Student: What is the tyrosine at the very end of this target, the putative pre-16S rRNA nuclease of Chlamydia trachomatis serovar L2b? The target sequence is: MNIAKQQQAFLGIDYGKKRIGLAFASSPLLIPLPIGNVEARSSLTLTAQALVSIIKERAVTTVVFGNPLPMQKAYASSVQSEIQELAALIQEMTAIEVILWDERLSSAQAERMLKSDCGLNRKQRKNSSDSLAATLILSSFLDSRKLY

And the starting 90-residue minibinder is: NDEEEEEEEELNRLLFFIFIMIIYIFRRILRYHEISEELREYIREAIREIRRILRENEIYTIEEAEEAINEWERVRRMLRRERRERERAQ

Backbone model:
């Protein structure tokens, strides 16, 4: 049965203080794939503007922002407030839905998957790290919403 | 030339990520979804084939990626069919 399709386009974001990893998935396949990195700008407003440019270019309908686990109090607190501010800026600039996704599947779990499940060597795993986290964040969200 | 070589490397990285993301998603389905044993074995075999491509090659082909994407689409159809069948049995 064909229900009138809504075009869905998801941007996954793995925020880092220096580099921001990006992943994208769109209907109908919804396979999350890396689309590169954005260098963090001198201010969160400038960083948000760079992200909004990508959101518009790819007609993103939902942003899934990775939210680090609050296990390391000082570090997690600093990064977490920057993520919250960026999410608010993006929502104000675009009016699209921005979801903070509290994924516990960590970079360590992704690394084990690449090593054990995919059989990747150290070079391949190292070359994947910046892009993969955003992709796994987005994949976890899509699976949780049963969009597969 | 350098531009053409860079484009080929970018394509190869994209194909690489198609494979690892399909494997990742399939393993999550095996771990967290209620599915028939037939679908479980189908997914296990699909994972083995994609792992073989990753292990045996450093340069991937579009045909290999199309095959993996076809497996992805087939698994999604089977998963949706099994969900509908479970709902009707309720």
């Amino acid at each position: 049965m064909n229900i009138a399709k809504q075009q869905q386009a998801f941007l996954g974001i793995d925020y880092g203080k220096k580099r921001i990893g990006l992943a994208f998935a769109s209907s109908p396949l919804l396979i999350p794939l890396p689309i590169g990195n954005v260098e963090a700008r001198s201010s969160l407003t400038l960083t948000a503007q760079a992200l909004v440019s990508i959101i518009k270019e790819r007609a993103v309908t939902t942003v899934v922002f990775g939210n680090p686990l609050p296990m390391q109090k000082a570090y997690a607190s600093s990064v977490q407030s920057e993520i919250q501010e960026l999410a608010a800026l993006i929502q104000e600039m675009t009016a699209i839905e921005v979801i903070l996704w509290d994924e516990r599947l960590s970079s360590a779990q992704a690394e084990r998957m690449l090593k054990s499940d995919c059989g990747l060597n150290r070079k391949q795993r190292k070359n994947s790290s910046d892009s993969l986290a955003a992709t796994l964040i987005l994949s976890s969200f899509l699976d949780s919403r049963k969009l597969y | 030339n350098d531009e053409e070589e860079e484009e080929e490397e970018e394509l190869n990285r994209l194909l690489f990520f198609i494979f690892i993301m399909i494997i990742y998603i399939f393993r999550r389905i095996l771990r967290y979804h209620e599915i028939s044993e037939e679908l479980r074995e189908y997914i296990r075999e699909a994972i083995r084939e994609i792992r073989r491509i990753l292990r045996e090659n450093e340069i991937y082909t579009i045909e290999e990626a199309e095959e993996a994407i076809n497996e992805w689409e087939r698994v999604r159809r089977m998963l949706r069919r099994e969900r509908r069948e479970r709902e009707r049995a309720q």

Tutor: That is Y148, an aromatic ring at the edge of the site. Binder helix 1 lies across the target's helices and its I31 to P34 stretch, helix 2 reaches target D117 and C118, and helix 3 meets target L29 and Y148. All structures and binding outcomes here are computed estimates, untested by experiment. Each round makes swaps in the binder and is compared with the parent sequence, the best design so far.

Student: With R80N and R83H, is binding to the target tightened or loosened?

Tutor: Greatly loosened, by the look of the prediction. Both helix 3 arginines only graze the target's tail, around K146 to Y148, yet the variant cannot be placed reliably. Such light contacts hardly explain the loss.

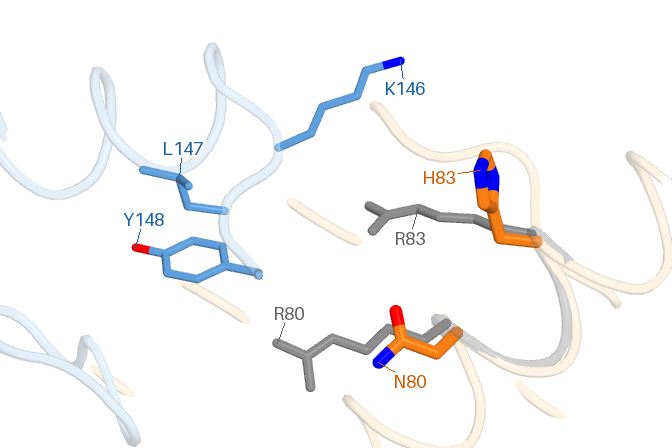
R80N and R83H overlaid on the parent's pose near target K146, L147 and Y148, with old side chains gray, new ones orange and target residues blue. These views use one predicted model apiece and draw its polar contacts as dashes; the text counts only contacts that most of the models share.

Student: How would binding shift if the binder took on R51A and R83Y?

Tutor: It would likely weaken sharply, with no dependable bound structure. Binder R51, on helix 2, hydrogen-bonds to the backbone of target D117 and rests against C118. Alanine has neither the reach nor the donor groups, though the tyrosine at 83 may contribute too.

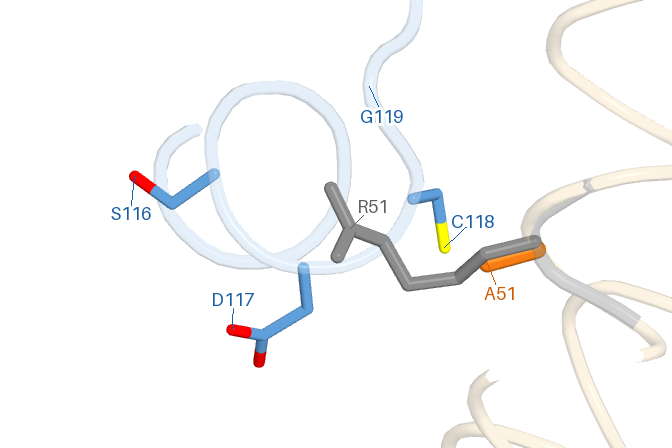
R51A on the parent's pose, beside target S116 to G119.

Student: Tell me whether R27Q with R51M affects binding.

Tutor: It seems to: predicted binding falls steeply, and the placement becomes uncertain. Binder R27, on helix 1, forms a salt bridge with target D117. Glutamine lacks the charge and methionine cannot replace R51's hydrogen bond, so D117 plausibly loses both partners.

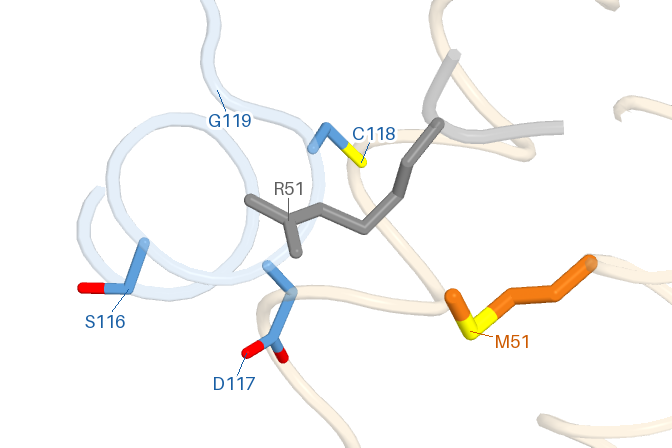
R51M on the parent's pose, near target D117 and C118.

Student: If the I18V, M21F variant were made, would it lose grip?

Tutor: Yes, its predicted grip loosens badly, leaving no clear pose. On helix 1, I18 touches target L33, while M21 nestles among target P32, T135 and L136. Valine is shorter, and a rigid ring may not fit where flexible methionine does.

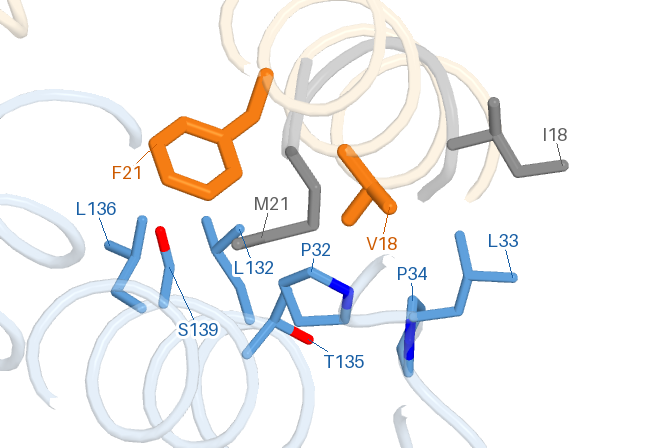
I18V and M21F with target P32, L33, T135 and L136.

Student: What happens when the binder carries I20T and R27V?

Tutor: Binding probably deteriorates a great deal, and no convincing complex emerges. Binder I20 lies against target L114 and C118. Threonine brings a hydroxyl to that greasy patch, while valine gives up the salt bridge to target D117.

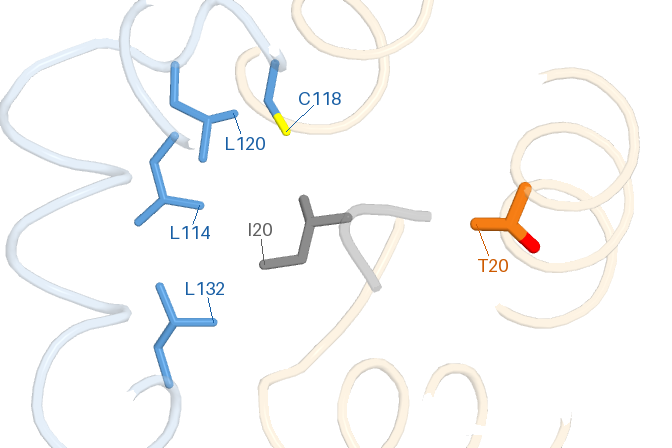
I20T on the parent's pose, facing target L114, C118, L120 and L132.

Student: With I18T, I22Q and R51L, is binding tightened or loosened?

Tutor: Much loosened, the model suggests, with no settled pose. The two isoleucines cover target L33 and I31, respectively, and polar replacements presumably suit those hydrocarbon side chains poorly. Leucine also removes R51's hydrogen bond, so the causes cannot be separated.

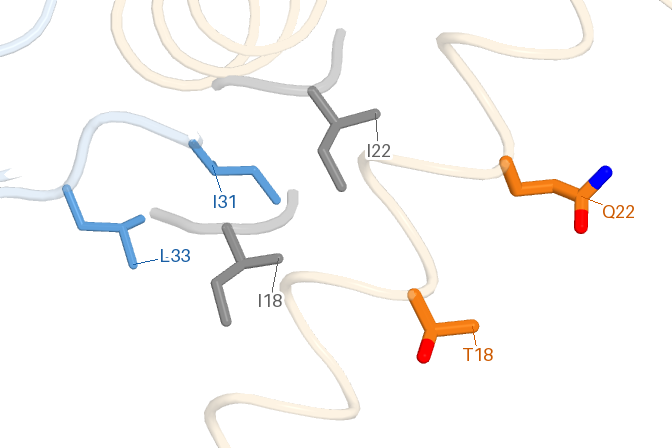
I18T and I22Q on the parent's pose, next to target I31 and L33.

Student: How would binding shift with Y24W and E73I?

Tutor: It would likely weaken greatly, and the binder finds no reliable seat. Y24, on helix 1, fits against target M113, L136 and S139, where tryptophan may be too bulky. E73, on helix 3, leans on target L29, and branched isoleucine changes that fit as well.

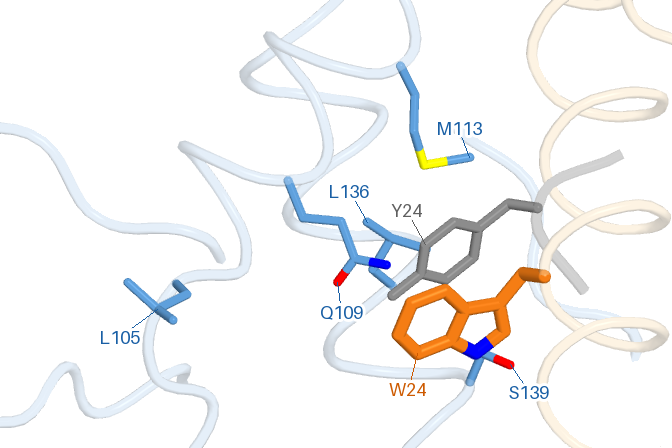
Y24W with target M113, L136 and S139.

Student: Tell me whether F17Y with N70R affects binding.

Tutor: It seems to: predicted binding improves, and this becomes the parent sequence. Binder F17, on helix 1, touches target P34, S128, S131 and L132. Tyrosine keeps P34 and S128 and adds a hydrogen bond to the S128 backbone. Elsewhere, binder Y60 gains a hydrogen bond to target Q124, while binder Y24 loses touch with target S139. Position 70 makes no lasting contact either way, so the new hydroxyl is an attractive explanation, though it is not tested alone.

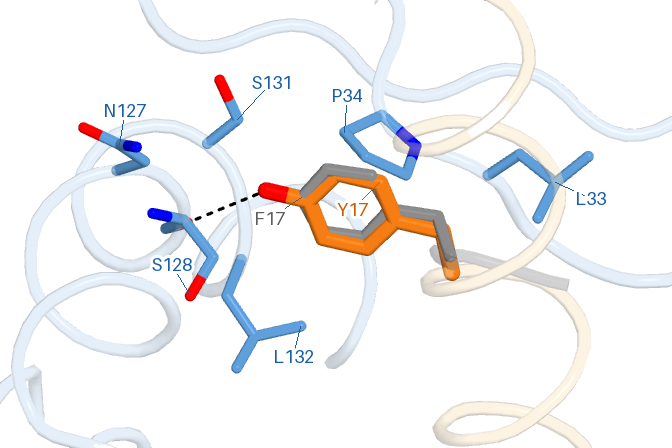
F17Y among target P34, S128, S131 and L132.

Student: If the F19M, M78R variant were made, would it lose grip?

Tutor: Yes, its grip is expected to loosen severely, with no trustworthy pose. Neither F19 on helix 1 nor M78 on helix 3 consistently touches the target, so contacts don't explain this. They might support the binder's own fold.

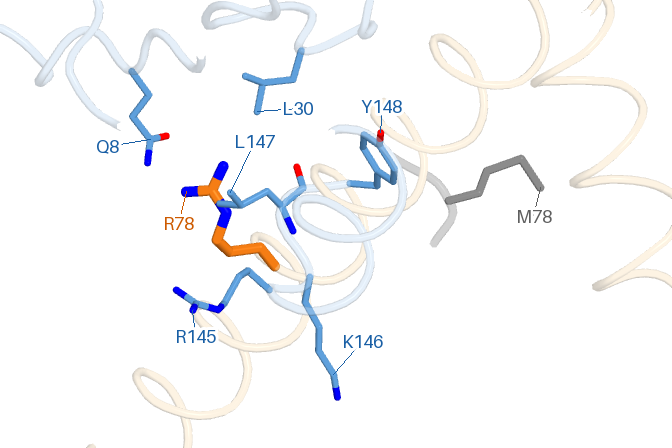
M78R on the parent's pose, with target L30 and R145 to Y148.

Student: What happens when the binder carries Y32Q and W72Y?

Tutor: Binding probably deteriorates sharply, and the complex is left unresolved. W72, on helix 3, hydrogen-bonds to the backbone of target L29 and lies against I31 and Y148. Tyrosine is smaller but still an aromatic donor. Binder Y32, on helix 1, has no regular target contact, yet either swap could be responsible.

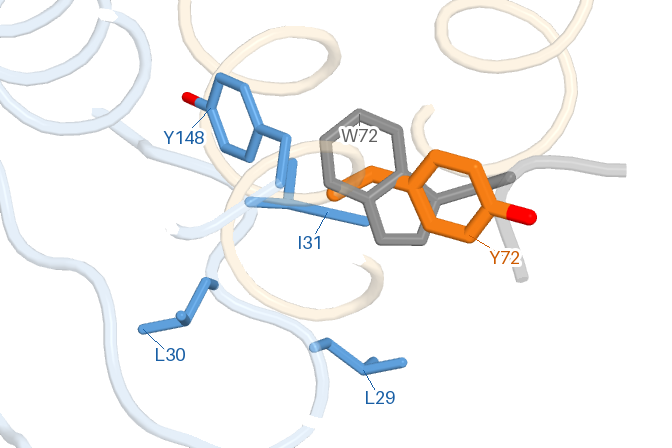
W72Y on the parent's pose, near target L29, I31 and Y148.

Student: With Y17Q, N57F and E73L, is binding tightened or loosened?

Tutor: Loosened considerably, by the look of the model, which offers no firm placement. Glutamine can hydrogen-bond but lacks the ring that Y17 lays against target P34 and S128. Binder loop residue N57 only brushes target Q124, and E73 touches target L29, so those changes may add to the loss.

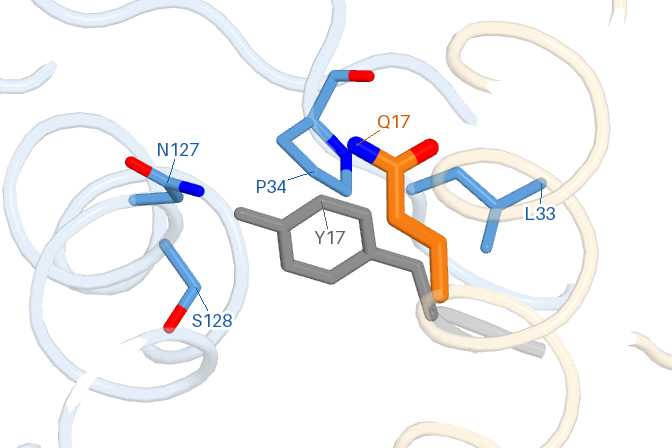
Y17Q on the parent's pose, beside target P34 and S128.

Student: How would binding shift with R51N and R76W?

Tutor: It would likely weaken drastically, without a credible pose. In this parent, R51 just skims target S116 and D117. R76, on helix 3, hydrogen-bonds to the backbone of target P28, L29 and L147 and rests on Y148. Arginine's fan of donors suits backbone oxygens, and tryptophan could hardly reproduce it.

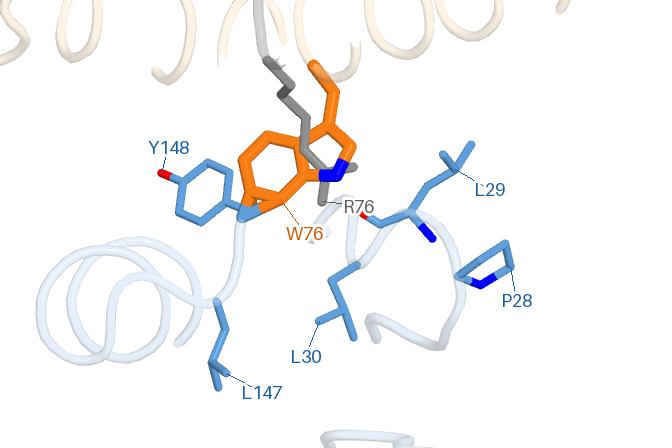
R76W with target P28, L29, L147 and Y148.

Student: Tell me whether E73Q, R76E and L79M affect binding.

Tutor: They seem to: predicted binding weakens greatly, and the pose is in doubt. Glutamate at 76 cannot donate arginine's hydrogen bonds. The other swaps look milder, at E73 against target L29 and at L79, which grazes target Y148, but their share is unknown.

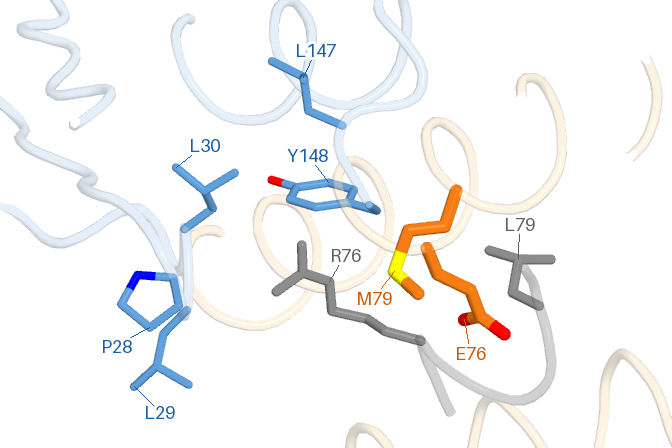
R76E and L79M on the parent's pose, near target P28, L29, L147 and Y148.

Student: If the F16Y, L54M, E73K variant were made, would it lose grip?

Tutor: Yes, its modelled grip loosens a lot. In the parent, F16 on helix 1 and L54 on helix 2 both touch target L120, F16 also meets target S128, and E73 meets target L29. The binder now shifts, and none of the new residues holds a contact. Binder Y17 also loses target S128, and binder I23 loses target C118. Perhaps a hydroxyl is unwelcome beside L120.

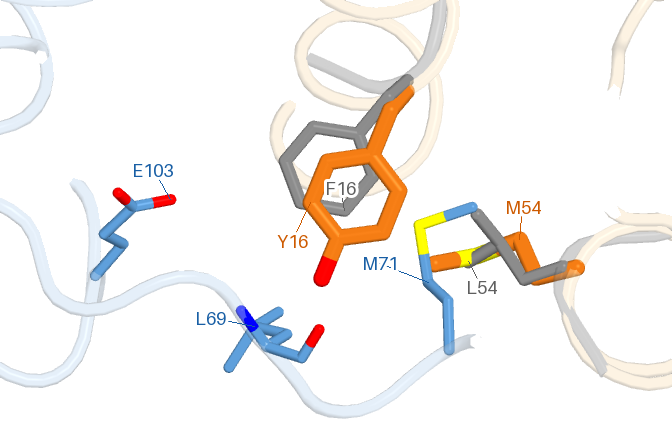
F16Y and L54M, with the old binder laid onto the new pose, near target L69, M71 and E103.

Student: What happens when the binder carries Y24W, R27P and I69F?

Tutor: Binding probably deteriorates severely, with no assured pose. Tryptophan again replaces the tyrosine against target M113 and L136. Proline removes the salt bridge to target D117 and may kink helix 1, while phenylalanine enlarges the helix 3 side chain touching target L29.

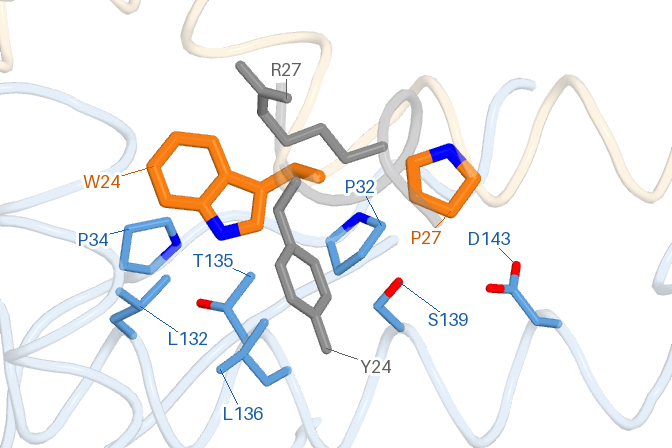
Y24W and R27P, with target P32, T135, L136, S139 and D143.

Student: With I25G and E73W, is binding tightened or loosened?

Tutor: Heavily loosened, going by the prediction, and no definite complex forms. Binder I25 sits against target P32 and Y148. Glycine removes that side chain and tends to destabilize helices, while tryptophan at 73 may crowd target L29.

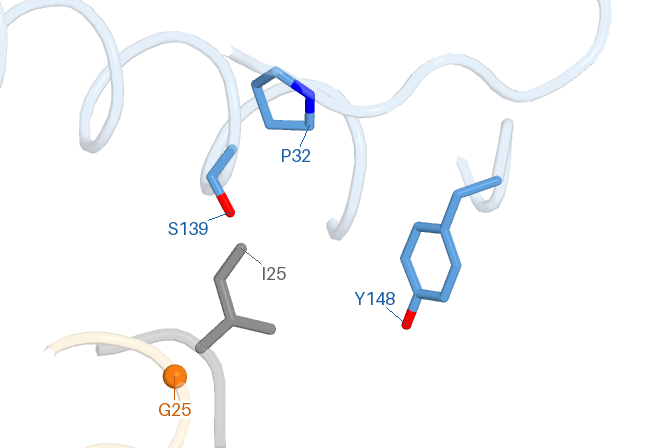
I25G beside target P32, S139 and Y148.

Student: How would binding shift with Y17E and Y24E?

Tutor: It would likely weaken a great deal, although many contacts survive. E17 still touches target P34 and hydrogen-bonds to S128 and S131, and E24 still meets target M113 and L136. Binder F16 and R28 gain contacts, while binder I23, R27 and Y60 lose some. Burying charges in place of rings probably costs more than hydrogen bonds repay.

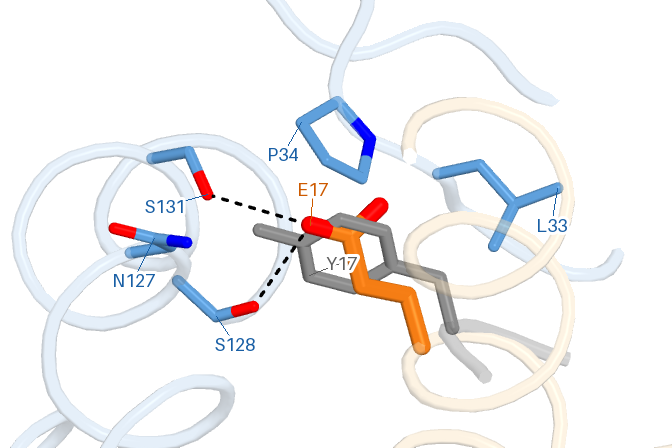
Y17E with target P34, S128 and S131.

Student: Tell me whether R51N, L54F and R80K affect binding.

Tutor: They seem to: computed binding drops steeply, with no secure placement. Phenylalanine may be too large where L54 meets target L120. R51 and R80 make only glancing contacts, near target D117 and Y148 respectively, which leaves the cause unclear.

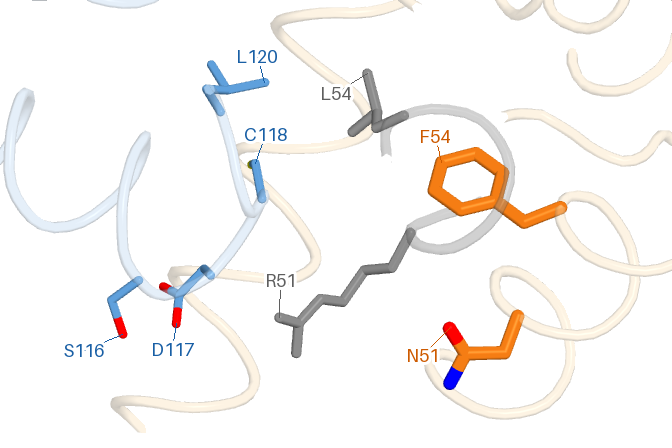
R51N and L54F on the parent's pose, near target S116, D117, C118 and L120.

Student: If the N1P, W72Y, L79F variant were made, would it lose grip?

Tutor: No, its predicted grip tightens, and all three swaps are kept. Y72 preserves tryptophan's hydrogen bond to the target L29 backbone and its contacts with I31 and Y148, and now also rests against L29. F79 lies against target Y148, which leucine only grazed. Position 1 stays clear of the target. Binder Y17, I23 and Y24 pick up target L132, D117 and S139, respectively, while binder Y60 loses its hydrogen bond. No swap is isolated, but the earlier loss with W72Y may owe more to its companion, Y32Q.

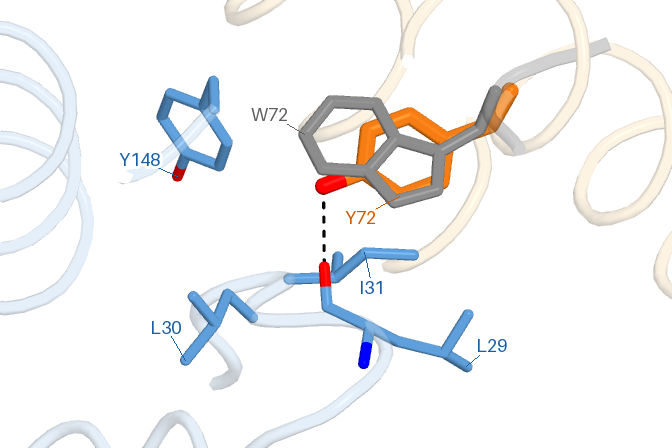
W72Y with target L29, I31 and Y148.

Student: Which design is best overall?

Tutor: That one, carrying N1P, F17Y, N70R, W72Y and L79F. It is predicted to bind far better than the start, with a confidently modelled interface. Its sequence is: PDEEEEEEEELNRLLFYIFIMIIYIFRRILRYHEISEELREYIREAIREIRRILRENEIYTIEEAEEAIREYERVRRMFRRERRERERAQ

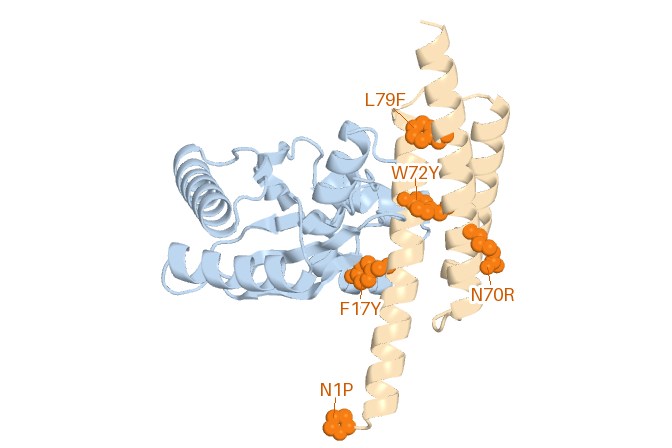
The whole final complex, target pale blue and binder pale orange, with side chains that differ from the start as orange spheres.

Student: So what does this target want from a binder?

Tutor: The predictions favor a hydrophobic face on helix 1: binder L14, I18 and I22 over target L33 and I31, F16 and I20 by target L120, flexible M21 against target P32 and T135, and I25 against target Y148. They favor tyrosines at 17, reaching the target S128 backbone, and at 24, over target M113 and L136.

Around that face, they favor binder R27 and R28 pairing with target D117 and D143, and binder R51 and R76 hydrogen-bonding to target backbone. On helix 3, aromatic Y72 and F79 suit target Y148, while R80, R83 and E87 engage the target's tail in the final model.

The predictions argue against charged or small polar residues on the hydrophobic face, extra bulk at 21, 24 or 54, glycine or proline within helix 1, and replacing the interface arginines. Even residues away from the target, such as binder F19, Y32 and M78, may matter. Because every swap comes with others, each of these preferences remains an inference.